Client: The target is a YpoC family protein from Sporosarcina: MMSFHPSRENLESFQNDWIVLKGKLAIAFSEENQKKSDLMREAIGLYHSFISTFTRDVATSDDEGMDIRPLNAKERLRFIEEKMSGRFAFIQLDALFSEAMKKAASQLARIHR

The starting binder is a nanobody, numbered sequentially along its chain: QVQLQESGGGLVQPGGSLRLSCTASESLSYVVSRGWYRQISGKERELVARIGPMSSRADYSDSVKGRFTITRDNTKNTVYLQMNSLKRGDTAVYYCNAEVYRRLQTVNIWGQGTQVTVSS

Predicted starting complex, target first:
């Protein structure tokens, strides 16, 4: 199987990626840069890469399952995609990232003490 | 509509090197991952290397770790697989892959494949 397992190192990598991309997004929205939507699409891709890395099915592992998806993430992502040129969509995406990262950190601490 | 085109395959001696390239026909949106898979004759297609949408974070199958390196050039919509210290067991059709998010699910986009043959 691939070596993409949930780990503190992988969580830090995603955290660092989001810090960089969030900075670019903040500048793009502040300056009303026309690349806002392209950056938002990149961020949504990063979000799903993160979710897929840290959401594990119990059936595919001898360890306990892990699910870091935020509450109502599907409906919240629909709003974000529909309104991605608006600053509020960026705020909502940041909330999704923050919630998922807290869940990942908590569940890693439970499993990898 | 988006097509992935592999290049760089061929015949090489054991211990040799090849570099595969995979170019998307247009810029990809909502990229979750880019990667390389291979199908050894008579076996199922298997993951070789995968790289995320940002940073150089990459993952490798155990059989190629330390010998193969995946890299990405987003300005050219291209990913590369540098294959060093090739062995006869690396003989396969190599397929590039892009995983993208679309309509609440991820979808995989595949190239047509390029043959790599390691033979003395």
């Amino acid at each position: 199987m691939m070596s993409f397992h949930p780990s503190r190192e992988n969580l830090e990598s995603f955290q660092n990626d989001w810090i960089v991309l969030k900075g670019k997004l903040a500048i793009a929205f502040s300056e009303e840069n026309q690349k806002k939507s392209d950056l938002m699409r990149e961020a949504i891709g990063l979000y799903h890469s993160f979710i897929s890395t840290f959401t594990r099915d119990v059936a595919t592992s001898d360890d306990e399952g892990m699910d870091i998806r935020p509450l109502n993430a599907k409906e919240r992502l629909r709003f974000i995609e529909e309104k991605m040129s608006g600053r509020f969509a960026f705020i909502q995406l940041d909330a999704l990232f923050s919630e998922a990262m807290k869940k990942a950190a908590s569940q890693l601490a439970r499993i990898h003490r | 509509q988006v097509q992935l085109q592999e290049s760089g395959g061929g015949l090489v001696q054991p211990g040799g090197s090849l570099r595969l390239s995979c170019t998307a026909s247009e810029s990809l949106s909502y990229v979750v991952s880019r990667g390389w898979y291979r199908q050894i004759s008579g076996k199922e297609r298997e993951l070789v290397a995968r790289i995320g949408p940002m940073s150089s974070r990459a993952d490798y199958s155990d059989s190629v770790k330390g010998r193969f390196t995946i890299t990405r050039d987003n300005t050219k919509n291209t990913v590369y697989l540098q294959m060093n210290s090739l062995k006869r067991g690396d003989t396969a059709v190599y397929y590039c892959n892009a995983e993208v998010y679309r309509r609440l699910q991820t979808v995989n986009i595949w190239g047509q494949g390029t043959q790599v043959t390691v033979s003395s």

Consultant: Every structure and binding outcome here is computed, not measured.

Client: The first trial pairs R57I and N108D. Binder R57, in CDR2, lies against target F4, S13 and F14, while N108, in CDR3, has no steady contact. Does predicted binding rise, fall or hold?

Consultant: It rises, and both substitutions are kept. I57 meets the same residues, D108 makes no lasting contact, and binder R50 gains a hydrogen bond to the backbone of target M2. Isoleucine plausibly suits the two phenylalanines, though neither substitution can be credited alone.

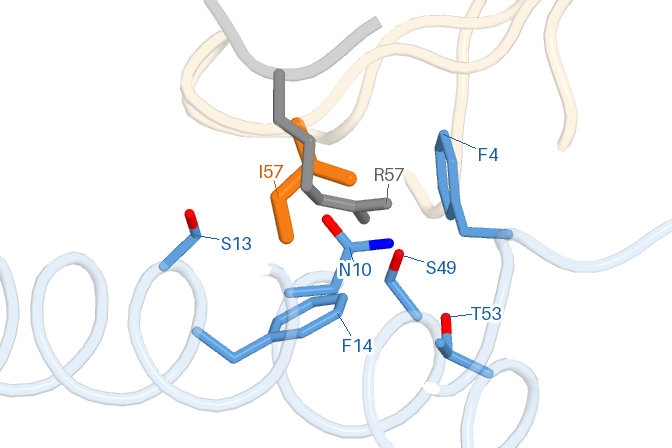
R57I near target F4, S13 and F14, with the old side chain gray, the new orange and target residues blue. Throughout, dashed lines are the polar contacts of just the one model drawn; the description keeps to bonds found in a majority of the models.

Client: Binder M54, in CDR2, touches target D17, V20, L21 and L46. Would M54L likely compromise the hold?

Consultant: Yes, the predicted hold weakens. Leucine keeps D17 and L46 but loses V20 and L21, suggesting that this patch needs methionine's longer, flexible reach.

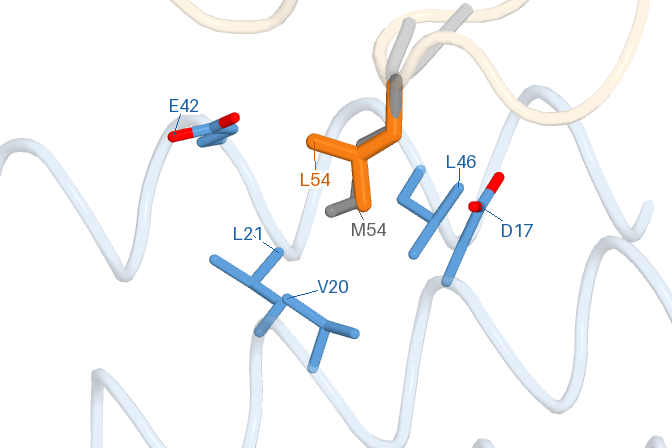
M54L near target D17, V20, L21 and L46.

Client: Would I57S, replacing the isoleucine against target F4, S13 and F14, be a step backward?

Consultant: Yes, predicted binding worsens greatly. Serine retains only F14, and binder R50 loses its bond to M2. A small polar side chain probably leaves the aromatic patch poorly covered.

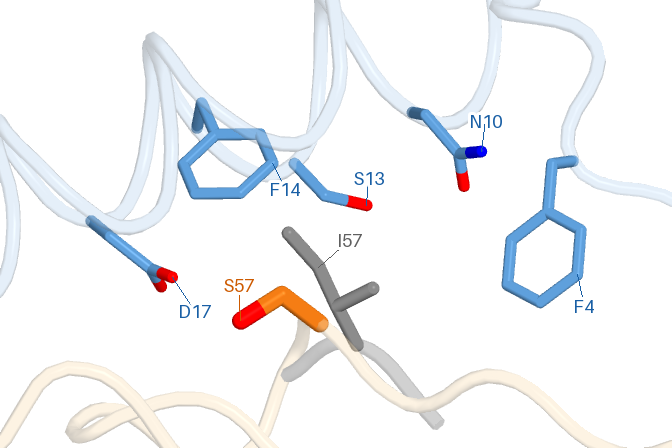
I57S near target F4, S13 and F14.

Client: In CDR2, binder R50 hydrogen-bonds to the backbone of target M2 and S3 and rests on S3 and F4, while I51 grazes F4. Could R50Y with I51F cost some grip?

Consultant: Yes, the predicted grip loosens sharply. No reliable bound arrangement emerges, so new contacts cannot be read. Losing arginine's hydrogen bonds or crowding the loop could be responsible.

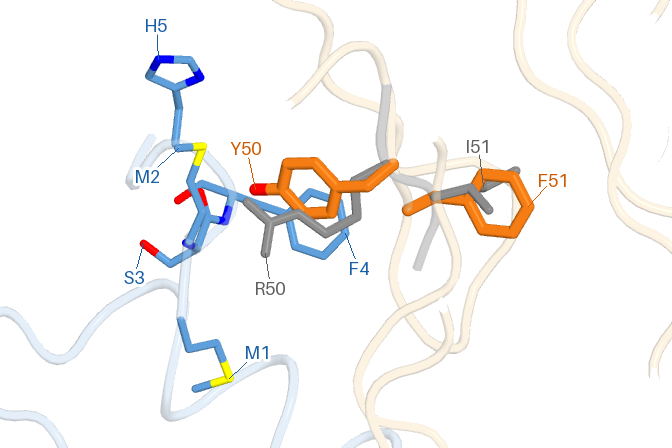
R50Y and I51F laid onto the earlier design's pose, near target M1 to H5.

Client: Binder S56, in CDR2, hydrogen-bonds to target D17. Tell me whether S56L gains or loses affinity.

Consultant: It loses a great deal of predicted affinity. Leucine touches D17 but cannot hydrogen-bond to it, probably leaving the carboxylate against a greasy surface.

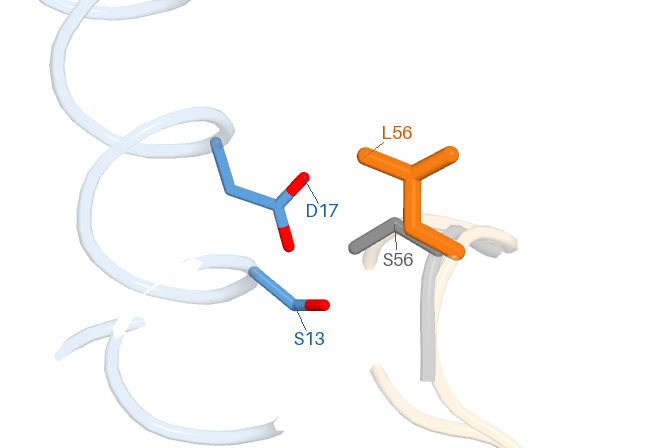
S56L near target S13 and D17.

Client: Consider Y101S, in CDR3, where the binder's tyrosine rests on target H48. Does it raise, lower or preserve binding?

Consultant: It lowers predicted binding steeply. The model finds no dependable placement for the binder, which suggests that the ring against H48 is an important support.

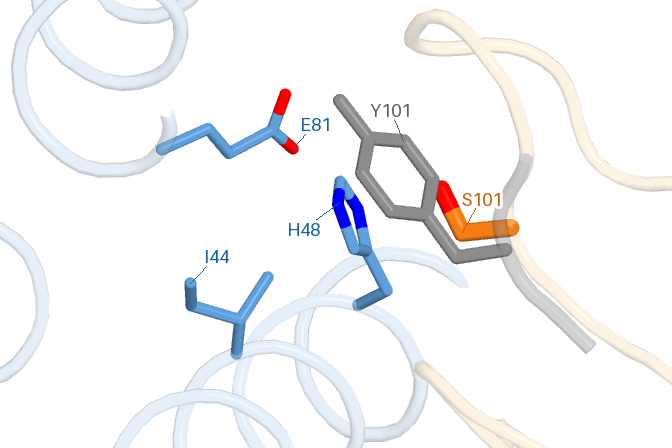
Y101S near target I44, H48 and E81.

Client: Binder Y30, in CDR1, lies against target R41 and I44. Would Y30F likely compromise the hold?

Consultant: Yes, severely, according to the prediction. Phenylalanine keeps both contacts and adds M84, so the contacts don't explain the loss. The hydroxyl seems to matter, although it shows no steady hydrogen bond to the target here.

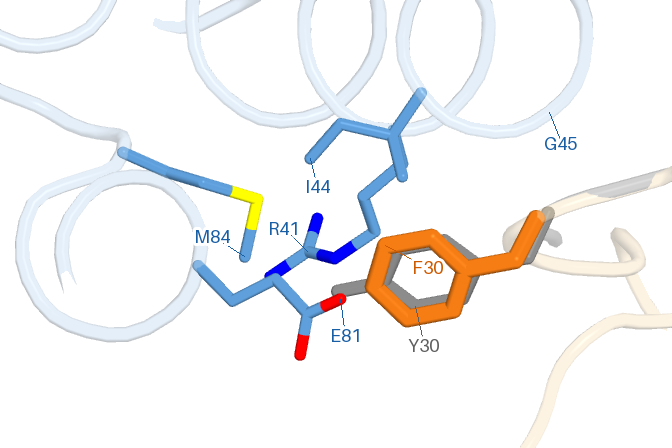
Y30F near target R41, I44 and M84.

Client: Binder G52, in CDR2, only brushes target F4, and L104, in CDR3, brushes E81. Would G52P with L104W be a step backward?

Consultant: Yes, a long one in the model. P52 reaches F14 and W104 meets R78 and E81, but binder I57 loses F4 and R50 loses its bond to M2. Proline may distort CDR2, though tryptophan could also be responsible.

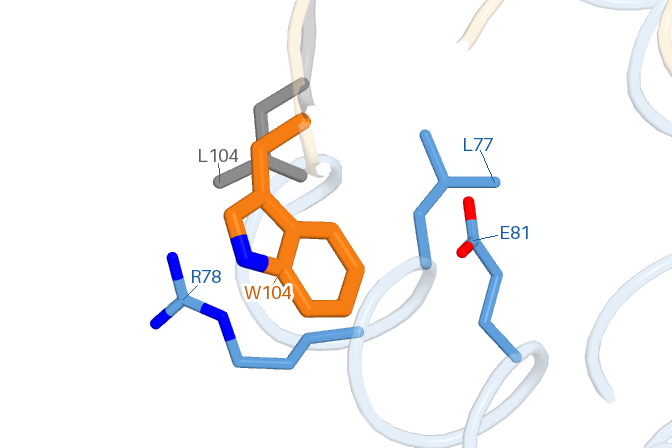
L104W near target L77, R78 and E81.

Client: Binder Y30 touches target R41 and I44, and P53, in CDR2, touches L46 and S49. Could Y30R with P53N cost some grip?

Consultant: Yes, the predicted grip is far looser, and no trustworthy complex forms. Arginine might repel R41, and asparagine gives up proline's rigid, nonpolar ring, but their effects cannot be separated.

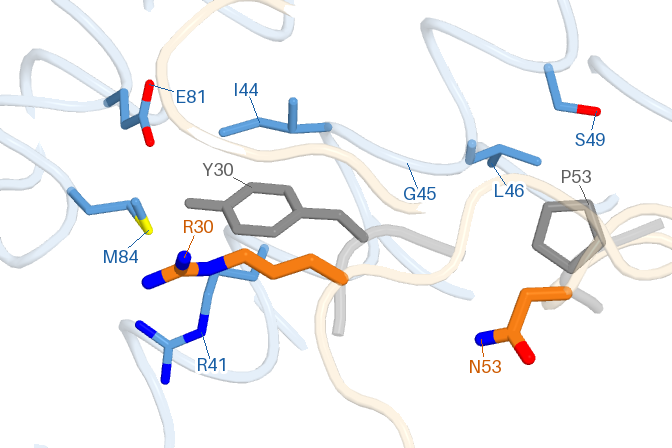
Y30R and P53N near target R41, I44, L46 and S49.

Client: Binder E99, in CDR3, touches target M1. Tell me whether E99R gains or loses affinity.

Consultant: It gains predicted affinity and joins the best design so far. R99 has no steady contact in this model, but binder I57 adds target N10, and the backbone of binder R103 hydrogen-bonds to target E81. The benefit may be indirect, through how the loops settle.

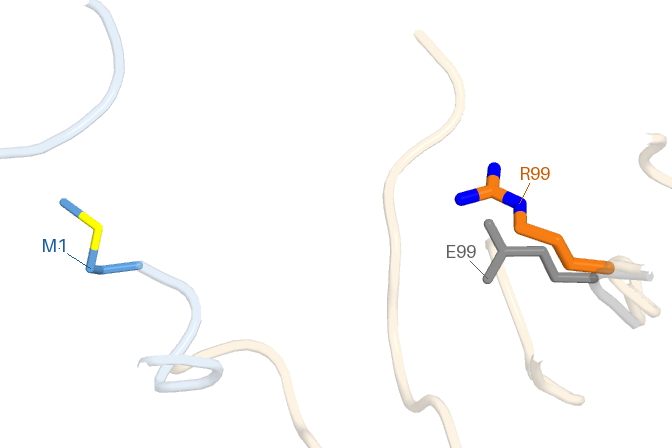
E99R near target M1.

Client: Consider Y30F with I57F. Binder Y30 now touches target R41, I44 and M84, and I57 touches F4, N10, S13 and F14. What happens to binding?

Consultant: It is predicted to fall sharply. F30 keeps its neighbors, while F57 trades F4 for T53. Since Y30F was already costly alone, this says little about the ring at 57.

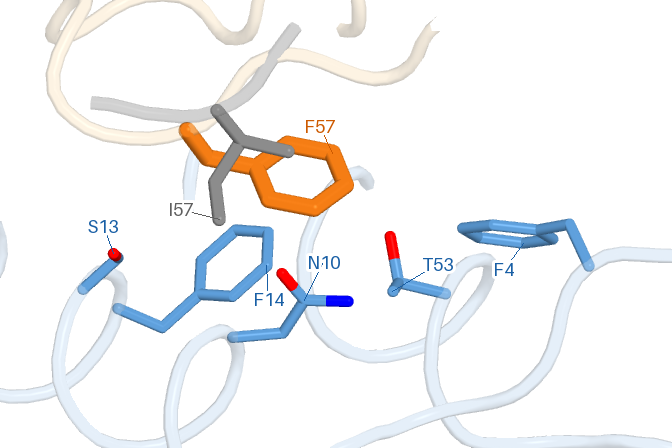
I57F near target F4, N10, S13, F14 and T53.

Client: Binder S55, in CDR2, has no lasting target contact at this stage. Would S55G likely compromise the hold?

Consultant: Unlikely; the predicted hold tightens, and the substitution is carried forward. Glycine makes no steady contact either, and binder R103 loses its bond to E81, so contacts don't account for the gain. Glycine may ease the turn between binder M54 and S56.

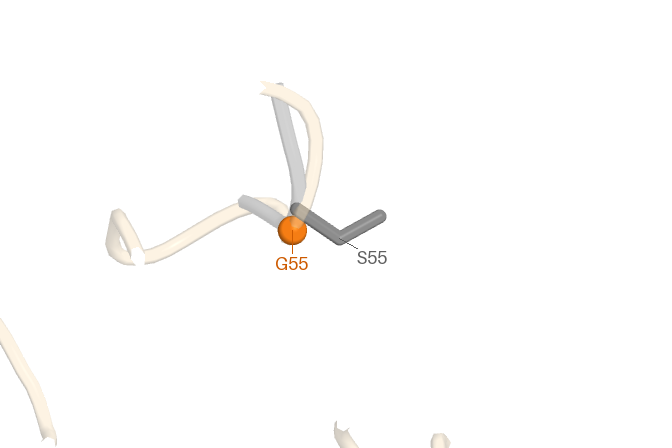
S55G, with no target residue close enough to be drawn.

Client: Binder I57 covers target F4, N10, S13 and F14, and Y101 rests on I44 and H48. Would I57G with Y101R be a step backward?

Consultant: Yes, modelled binding is much worse, and the binder shifts position. G57 only skims S13 and F14, while R101 keeps H48, loses I44 and forms a salt bridge with E81. That charge pair apparently cannot offset the lost packing.

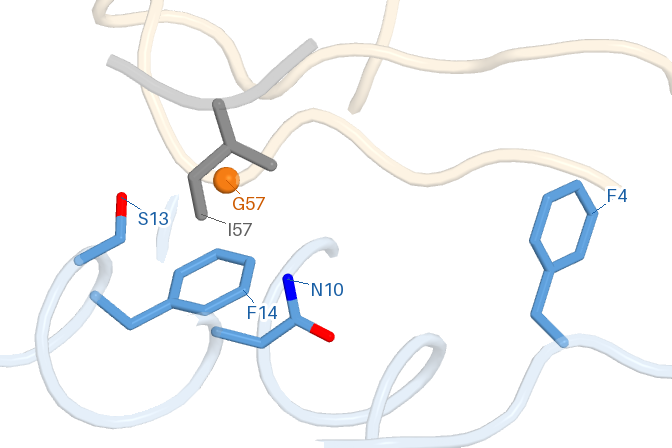
I57G near target F4, N10, S13 and F14.

Client: Binder R50 now hydrogen-bonds to the backbone of target M1 and S3 and touches M2, S3 and F4, while I51 grazes F4. Could R50Y with I51A cost some grip?

Consultant: Yes, the computed grip loosens greatly. Y50 touches S3 and F4 without either hydrogen bond, and A51 still grazes F4. Both R50Y variants fare badly, which points toward the arginine, though each also removes I51.

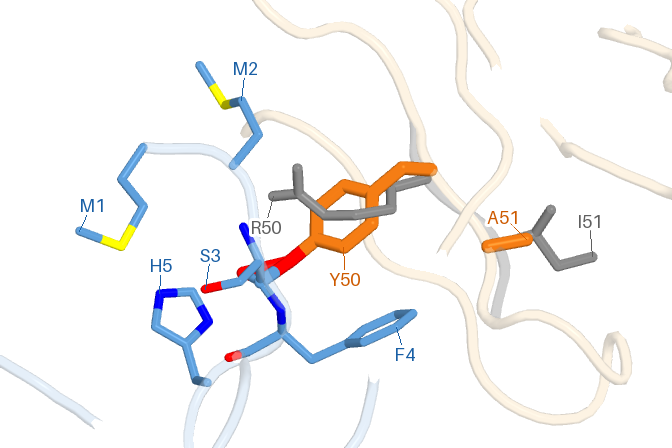
R50Y and I51A near target M1 to H5.

Client: Tell me whether S56N, replacing the binder serine bonded to target D17, gains or loses affinity.

Consultant: It loses predicted affinity. Asparagine keeps the hydrogen bond, but binder I57 loses target N10. Taken with S56L, this suggests that the position needs to be both small and polar.

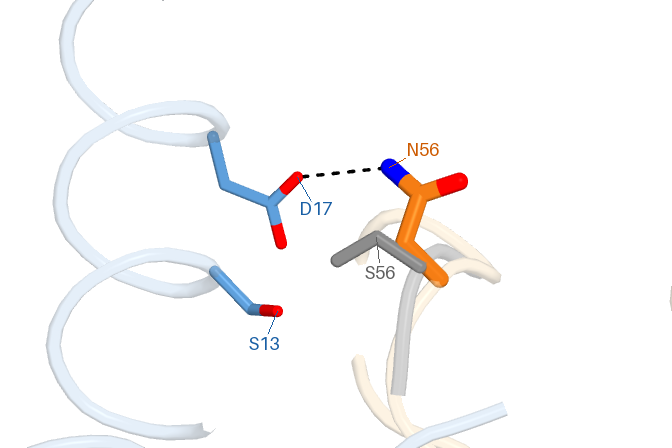
S56N near target S13 and D17.

Client: Consider I57R with D108N, restoring both starting residues. Binder I57 covers target F4, N10, S13 and F14, and D108 just brushes M2. Does binding rise, fall or hold?

Consultant: It falls in the prediction. R57 gains M2, a hydrogen bond to S13 and a salt bridge with D17, but loses N10, and N108 has no steady contact. Binder R50 also loses its bond to S3, so the longer arginine may unsettle the target's N-terminal segment. Again, the two substitutions cannot be judged separately.

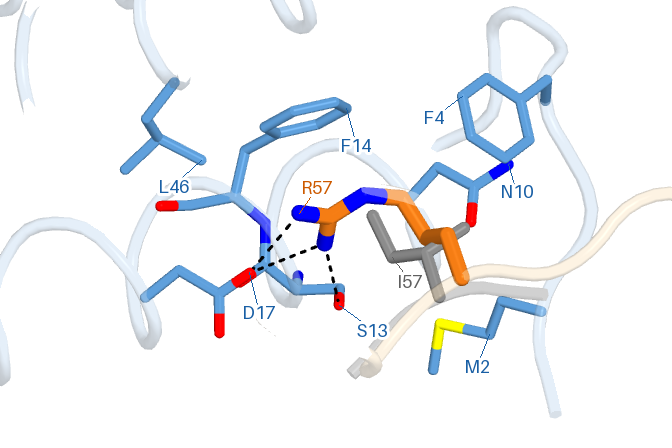
I57R near target M2, F4, S13, F14 and D17.

Client: Which design is best overall?

Consultant: The one carrying S55G, R57I, E99R and N108D, which is predicted to bind far better than the start: QVQLQESGGGLVQPGGSLRLSCTASESLSYVVSRGWYRQISGKERELVARIGPMGSIADYSDSVKGRFTITRDNTKNTVYLQMNSLKRGDTAVYYCNARVYRRLQTVDIWGQGTQVTVSS

Its interface is modelled with confidence, and there binder R99 touches target M2 and hydrogen-bonds to its backbone.

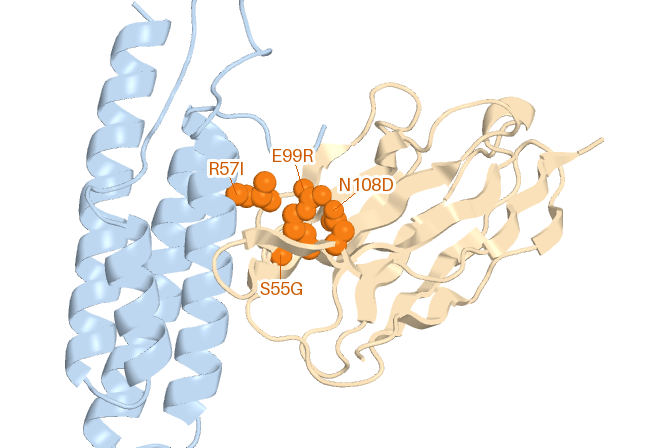
The final complex, with the target pale blue, the binder pale orange and side chains that differ from the start as orange spheres.

Client: What does this target want from a binder?

Consultant: At the target's N-terminal segment, M1 to F4, the predictions favor arginines at binder positions 50 and 99, which can hydrogen-bond to the exposed backbone. Over target F4 and F14 they favor a medium-sized hydrophobic side chain, isoleucine at 57, kept together with D108.

The rest of CDR2 does best with a long, flexible methionine at 54 reaching target V20 and L21, glycine at 55, and a small hydrogen-bond donor, serine at 56, for target D17.

Along the target helix running from R41 to S49, the predictions favor tyrosines at binder positions 30 and 101. Binder V32 and P53 also sit there, though neither is varied alone.

They disfavor shrinking 57 or 101, enlarging 56, shortening 54 and removing the hydroxyl at 30. They also caution against giving up close packing for a salt bridge, since neither variant that adds one, to target D17 or E81, improves predicted binding.